Researcher: The target is the integrase regulator RinA from Carnobacteriaceae, or possibly one domain of it: MDKFTKQFIEKQLMDYPKMDEYIMHRRLELKYPIGQEDENIGGSSSGNISNPTERTVMTIHSDKRLTQLEKTKDAIEKVLDTLDTNAYALVELRYWTKPQTRTWVGVAKEIGYSERQCYNVRDLIIENIGKELGMA

The starting binder is a nanobody: EVQLVESGGGVVQPGGSLRLSCAASGSSVRLNLTAWYRQAPGKQRELVALILSRGITISADSVKGRFTISRVNAKDTVYLQMNSLRPEDTALYYCYMRVQSRGSFRDYWGQGTLVTVSS

A model of the two together, with the target as the first chain:
């Protein structure tokens, strides 16, 4: 797995506690696009949609960014459900808890791992999320 | 909607014990990280102890061996057993709960319960 893919997945894991907020925000952006002043939302060429509610549903279903957010959340949740207590605590302490336990030295001390074991468990978690997302 | 109700504070002599409790009122909640913080006059609020969502506990070095955090998820309640109390433990003690709702974490703070350790 390349470095950019690892960094992307790690960023998503860090943001996991806010992912439903991000999903909801994206859905609102799709419902209320900037610059819309009439019932014909989304511009000039899509005249086949019969009403604004139907057009909004079709836009939300086709939105690639929203789809990727939902897939990423689901992939993270699936991998989290496979973790034992210590591996789950590693994620909580490193990514979701501030301030004094966010260093890998601090995480290792609190869960009774070596630093090397923390890195190995982190890398396995990231690799498994990548597999769930089809990123190898 | 969710309110944290703290109890158990009071005045105690050095070497004494107190047990703080904090319950989430309202609808049943799914607790994630829960913790006790304290703030002495003129000082910043500091972590005393926390419990992670799956039960691992972490305590500040200044209270290790003397304070024990615990919780009962079925009651949405977290406890702090404080033994061998010292004058420097005098502070306003705050309950903190991170509640996992569908799709997000929400943070709740209690109003604080005062602990005074004096001879």

Where do they meet?

Modeller: At a mostly helical site. The binder's CDR2 lies against target residues from Leu83 to Leu93, plus Glu110. CDR1 meets the loop residue Thr97, and CDR3 reaches Pro17 and Trp96. Numbering runs sequentially along each chain, without an antibody scheme. All structures and binding effects here are inferred by computation, not measured.

Researcher: What does the binder replacement p.Leu33Tyr do in CDR1, where leucine rests against target Thr97?

Modeller: It is predicted to be advantageous, and this candidate becomes the current lead. Tyrosine keeps the Thr97 contact and adds a hydrogen bond to the backbone of target Lys98. Its longer, polar-tipped side chain probably suits this loop.

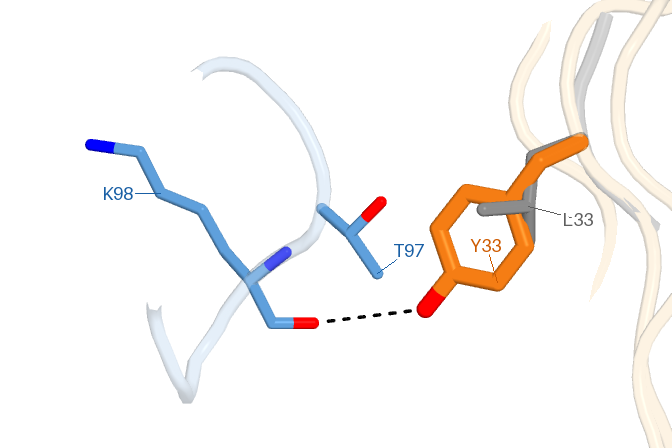
Binder p.Leu33Tyr, with the old side chain gray, the new one orange, and target Thr97 and Lys98 blue. Each close-up shows one of several predicted models, with close polar atoms joined by dashes; the text goes by what most predictions agree on, which may be fewer bonds.

Researcher: What about p.Leu50Trp, p.Ser101Phe and p.Phe105Tyr together?

Modeller: Binder Leu50 grazes target Thr97 and Arg102, Ser101 has no stable partner, and Phe105 lies against target Pro17 and Trp96. The candidate is far inferior by the score, with no reliable bound arrangement. Every replacement adds bulk, so crowding is plausible, but none can be singled out.

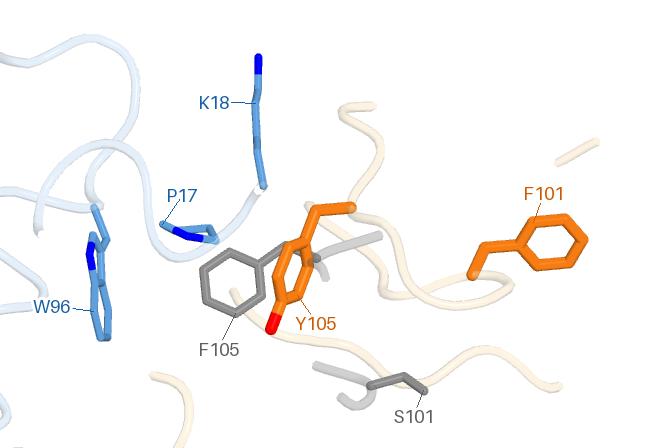
Binder p.Phe105Tyr and p.Ser101Phe with target Pro17, Lys18 and Trp96.

Researcher: In CDR2, Leu52 sits against target Ala89, Glu92 and Leu93. How does p.Leu52Lys fare?

Modeller: It is expected to reduce affinity sharply, and the binder cannot be placed with confidence. Despite the nearby glutamate, the alanine and leucine probably make this patch too nonpolar for a charged group.

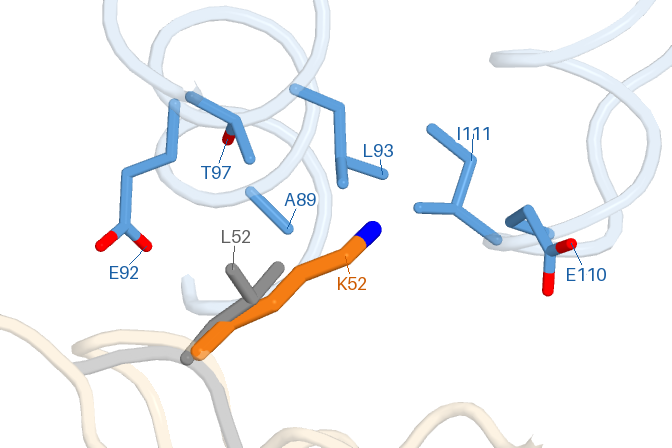
Binder p.Leu52Lys laid onto the earlier design's pose, with target Ala89, Glu92 and Leu93.

Researcher: And p.Leu52Met with p.Ser101Arg and p.Phe105Leu?

Modeller: These alter the binder's contacts around target Leu93 and Trp96, along with the unengaged Ser101. The combination is predicted to be severely damaging, and no dependable complex emerges. Methionine and leucine are both hydrophobic, so shape may matter too, although the new arginine could equally be responsible.

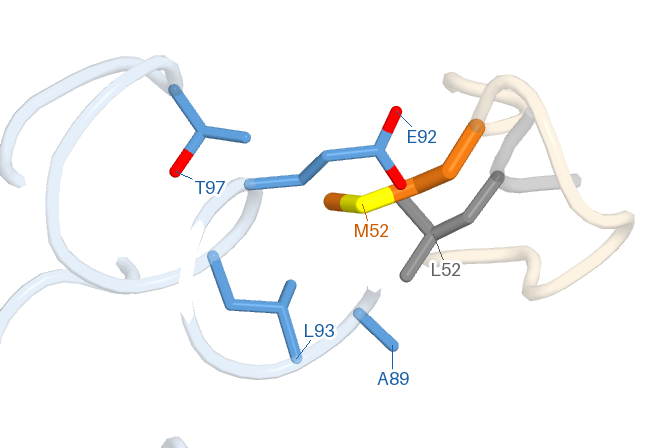
Binder p.Leu52Met with target Ala89, Glu92, Leu93 and Thr97.

Researcher: Binder Tyr33 touches target Thr97 and bonds to the Lys98 backbone. What happens with p.Tyr33Asn?

Modeller: By the score it is far inferior to the current lead. There is no trustworthy geometry to explain why. The cause may be asparagine itself, perhaps an unsatisfied amide or an altered loop, more than the missing ring.

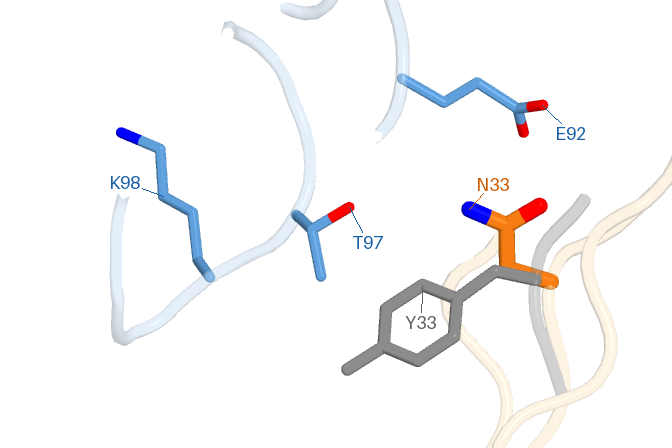
Binder p.Tyr33Asn laid onto the earlier design's pose, with target Glu92, Thr97 and Lys98.

Researcher: What of p.Ile56Asp, at the CDR2 residue that leans on target Thr85?

Modeller: A large reduction in affinity is expected, and the binding mode becomes uncertain. Aspartate offers little nonpolar surface, and its charge is probably costly to draw out of water at this spot.

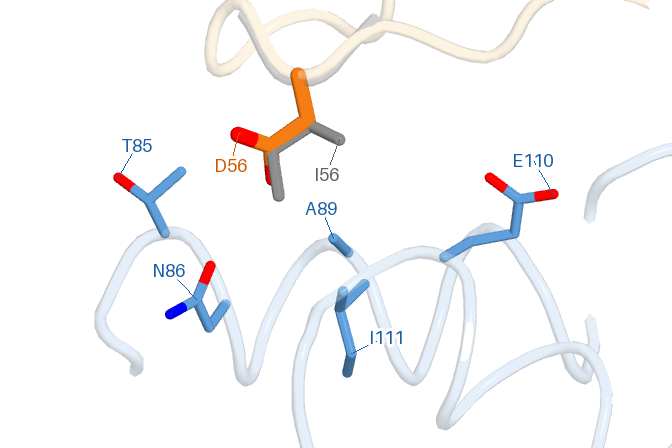
Binder p.Ile56Asp overlaid on the earlier design's pose, with target Thr85, Asn86 and Ala89.

Researcher: In CDR3, Ser104 contacts target Asp20. What does p.Ser104Tyr change?

Modeller: It is predicted to be tolerated, about level with the current lead, and is not carried forward. Tyr104 still touches Asp20 and adds a backbone hydrogen bond to it. Such a bond needs no ring, so the extra bulk may contribute little.

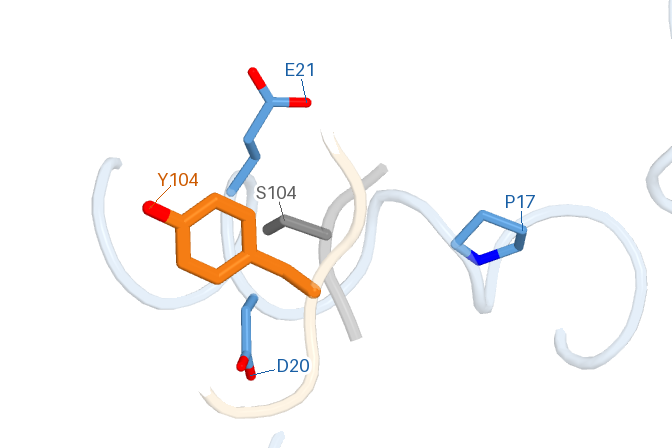
Binder p.Ser104Tyr with target Pro17, Asp20 and Glu21.

Researcher: Binder Ser53 hydrogen-bonds to target Glu92 through its backbone and side chain. How about p.Ser53Gly?

Modeller: That is predicted to be highly damaging, leaving no convincing placement. Glycine removes the hydroxyl and loosens the backbone, which probably undermines CDR2's hold on the carboxylate.

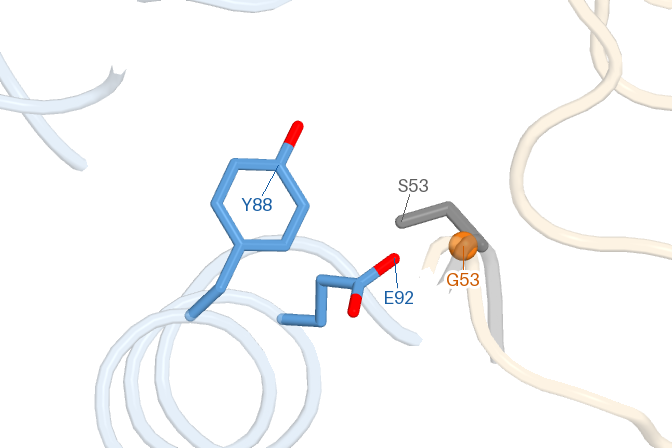
Binder p.Ser53Gly with target Tyr88 and Glu92.

Researcher: Its neighbour Arg54 bonds to the backbone of target Leu83 and lies along Thr85 and Tyr88. What follows from p.Arg54Gln?

Modeller: Affinity is expected to fall steeply, and the complex is no longer well defined. Glutamine can donate hydrogen bonds, but may be too short to reach Leu83 while covering the same surface.

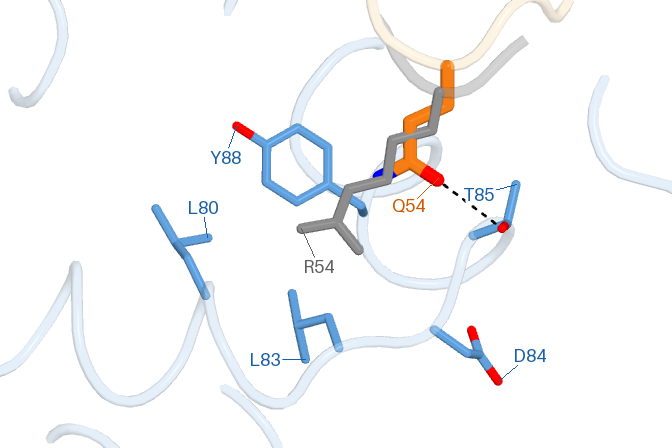
Binder p.Arg54Gln with target Leu83, Thr85 and Tyr88.

Researcher: And p.Phe105Trp, where the binder's ring meets target Pro17 and Trp96?

Modeller: The candidate is comparable by the score, so the current lead keeps phenylalanine. Tryptophan preserves that packing, and its backbone hydrogen-bonds to the backbone of Pro17. The patch seems to accept a larger aromatic without rewarding it.

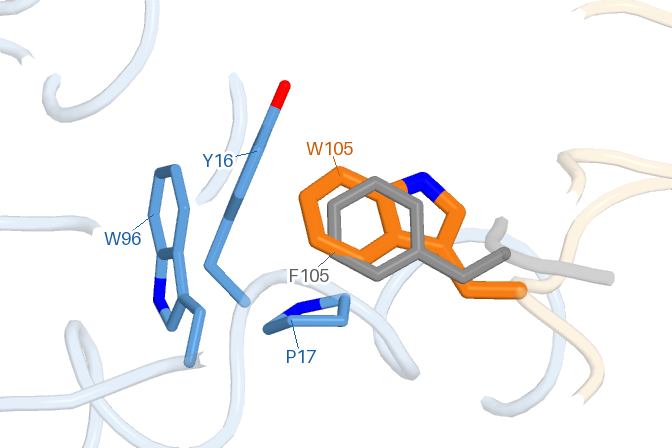
Binder p.Phe105Trp with target Tyr16, Pro17 and Trp96.

Researcher: How does a candidate with p.Arg54Phe, p.Ser104Gly and p.Phe105Gly compare?

Modeller: In the current lead, Arg54 engages target Leu83, Thr85 and Tyr88, while the CDR3 pair covers Asp20, Pro17 and Trp96. The candidate is greatly inferior by the score and lacks a credible bound structure. Losing arginine's hydrogen bond, removing the CDR3 ring and making that loop floppier could all contribute.

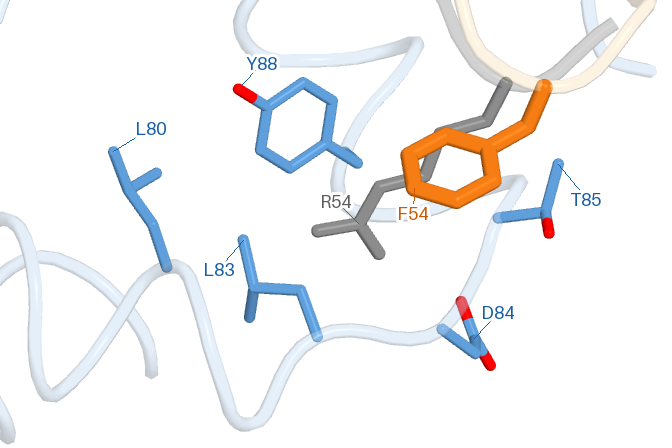
Binder p.Arg54Phe laid onto the earlier design's pose, with target Leu83, Thr85 and Tyr88.

Researcher: What about p.Tyr33Gly, p.Ser53Thr and p.Arg98Tyr?

Modeller: Binder Tyr33 meets target Thr97 and Lys98, Ser53 holds target Glu92, and Arg98 bonds to the backbone of target Trp96. Together the replacements are expected to reduce affinity. Gly33 makes no lasting contact, and Tyr98 trades the Trp96 bond for packing against target Pro17. Thr53 retains the Glu92 bonds and touches target Tyr88, while binder Phe105 gains a backbone bond with Pro17. The losses apparently outweigh the gains, but their shares cannot be separated.

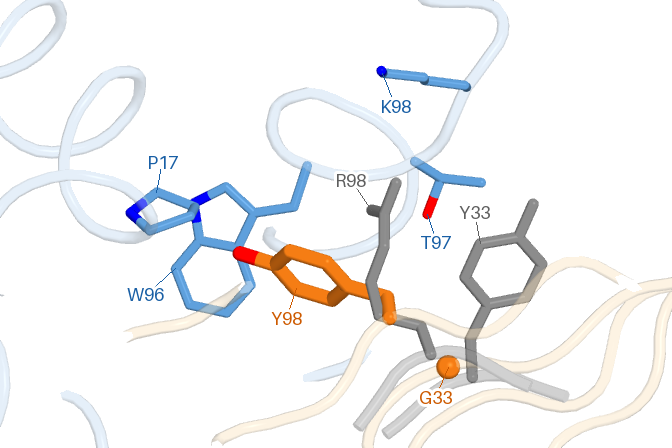
Binder p.Arg98Tyr and p.Tyr33Gly with target Pro17, Trp96, Thr97 and Lys98.

Researcher: Asn32 in CDR1 just brushes target Glu92. What does p.Asn32Tyr do?

Modeller: It is inferior by the score. Tyr32 does settle against target Trp96, so the contacts alone do not explain the decline.

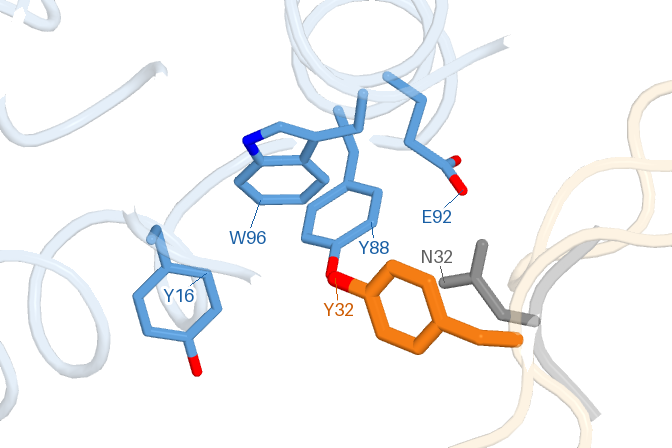
Binder p.Asn32Tyr with target Tyr16, Tyr88, Glu92 and Trp96.

Researcher: And p.Ser53Ala, p.Ile56Ala and p.Ser101Thr in combination?

Modeller: Binder Ser53 bonds to target Glu92, Ile56 rests on target Thr85, and Ser101 has no regular contact. The set is predicted to be very damaging, with the binder's position unresolved. Stripping a hydroxyl and nonpolar bulk from CDR2 is a likely cause, though no replacement is isolated here.

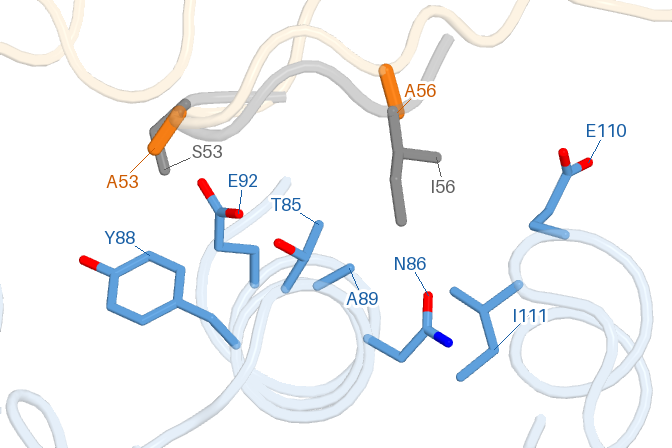
Binder p.Ser53Ala and p.Ile56Ala with target Thr85, Asn86, Tyr88 and Glu92.

Researcher: Gly103 in CDR3 lightly touches target Tyr16 and Asp20. How does p.Gly103Ala fare?

Modeller: It is expected to enhance affinity, and joins Tyr33 in the current lead. Ala103 nestles against target Tyr16, Met19, Asp20 and Lys73. Its backbone hydrogen-bonds with the backbones of Met19 and Asp20, and with the Asp20 side chain. Next door, binder Arg102 gains a backbone bond to Tyr16 and a salt bridge with target Glu77, though it also approaches the positive Lys73. The methyl group probably fills a small hollow and steadies the loop for backbone pairing.

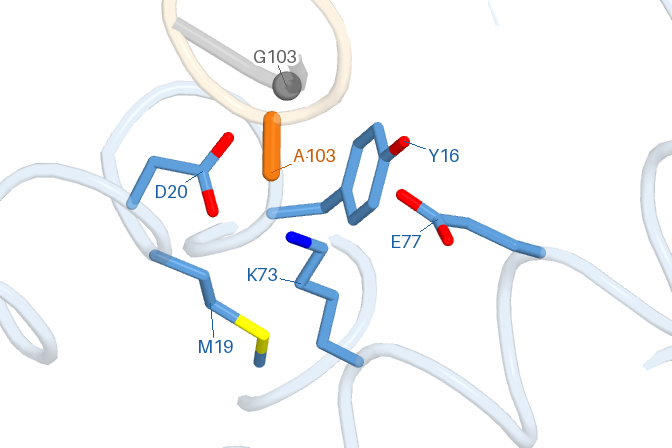
Binder p.Gly103Ala with target Tyr16, Met19, Asp20, Lys73 and Glu77.

Researcher: In this lead, Tyr33 simply rests against target Thr97. What about p.Tyr33Gly alone?

Modeller: The prediction is that it is tolerated, with little change, and Tyr33 stays. Gly33 loses steady contact with the target, so the ring appears dispensable here, perhaps because CDR3 now carries more of the interface.

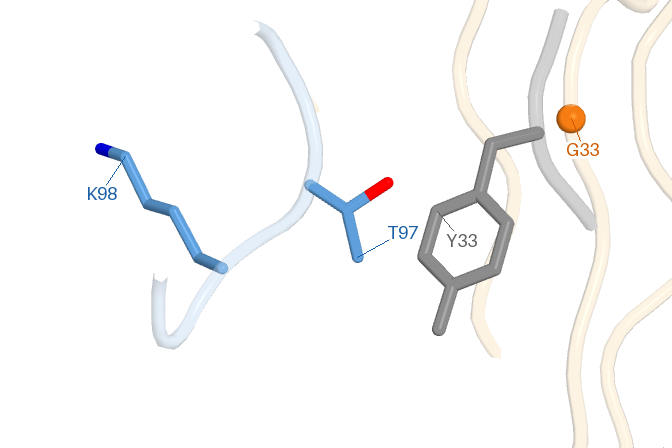
Binder p.Tyr33Gly with target Thr97 and Lys98.

Researcher: What happens with p.Tyr33Phe, p.Leu50Lys and p.Leu52Tyr?

Modeller: Binder Tyr33 touches target Thr97, Leu50 skims the target's Arg102, and Leu52 covers target Ala89, Glu92 and Leu93. This candidate is far inferior by the score, and no reliable complex results. Tyr52 might crowd the helix, or Lys50 might repel that arginine, but neither explanation is established.

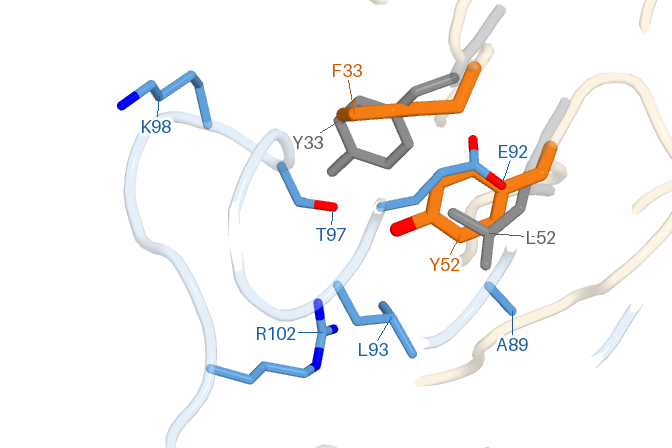
Binder p.Leu52Tyr and p.Tyr33Phe overlaid on the earlier design's pose, with target Ala89, Glu92, Leu93 and Thr97.

Researcher: How about p.Ile58Val, p.Arg98Leu and p.Arg102Gly?

Modeller: Binder Ile58 lies against target Leu93 and Glu110, and Arg98 bonds to the target's Trp96 backbone. Binder Arg102 bonds to target Tyr16 and pairs with Glu77, close to Lys73. The combination is predicted to be advantageous and becomes the current lead. Val58 keeps the same partners, Leu98 only grazes Trp96, and Gly102 makes faint contact with target Tyr16 and Asp20. Binder Leu50 now packs against target Thr97 and Ile56 against target Asn86, while Ala103 loses its packing with Met19. Removing positive charge near target Lys73 and Lys98 may outweigh the lost bonds, but the credit belongs to the set.

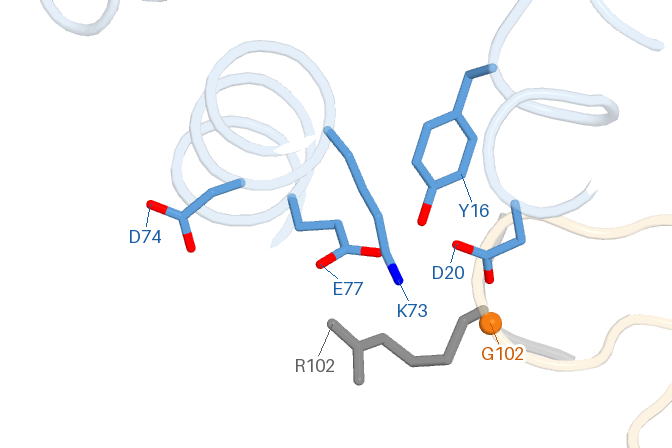
Binder p.Arg102Gly with target Tyr16, Asp20, Lys73 and Glu77.

Researcher: Which candidate is best overall?

Modeller: The one carrying p.Leu33Tyr, p.Ile58Val, p.Arg98Leu, p.Arg102Gly and p.Gly103Ala: EVQLVESGGGVVQPGGSLRLSCAASGSSVRLNYTAWYRQAPGKQRELVALILSRGITVSADSVKGRFTISRVNAKDTVYLQMNSLRPEDTALYYCYMLVQSGASFRDYWGQGTLVTVSS

It is far superior to the start by the score, and its interface is predicted with confidence. In that model, binder Tyr33 and framework Tyr37 hydrogen-bond to the backbone of target Lys98. Salt bridges join binder Asp107 to that lysine, and framework Lys64 to target Glu110.

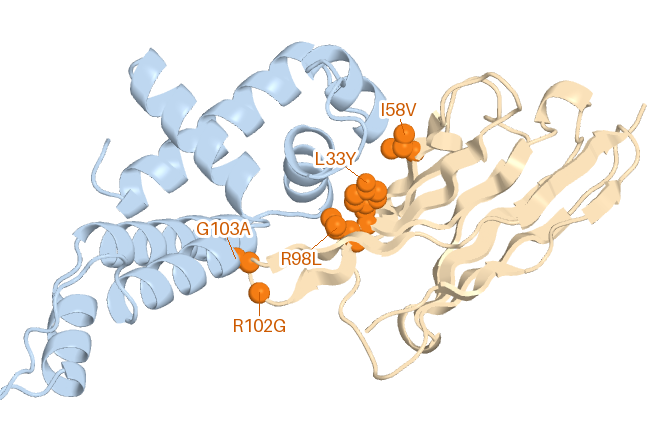
The whole final complex, with the target pale blue, the binder pale orange, and side chains that differ from the start as orange spheres.

Researcher: So what does this target want from a binder?

Modeller: The predictions favor a closely fitted CDR2. That means leucine at 52 against target Ala89 and Leu93, a small hydroxyl side chain at 53 for Glu92, arginine at 54 reaching the Leu83 backbone, and branched nonpolar residues at 56 and 58.

In CDR3, they favor alanine at 103, with its backbone paired to target Met19 and Asp20, and phenylalanine or tryptophan at 105 against Pro17 and Trp96. Binder Leu98 and Gly102 are favored over arginines, though only as a set with Val58. Tyrosine is preferred to leucine at 33, yet glycine is tolerated there in the Ala103 background.

The predictions argue against lysine at 52, aspartate at 56, glycine at 53, glutamine at 54, asparagine at 33 and, less strongly, tyrosine at 32. Larger rings at 104 and 105 add contacts without a predicted gain, so fit appears to matter more than bulk.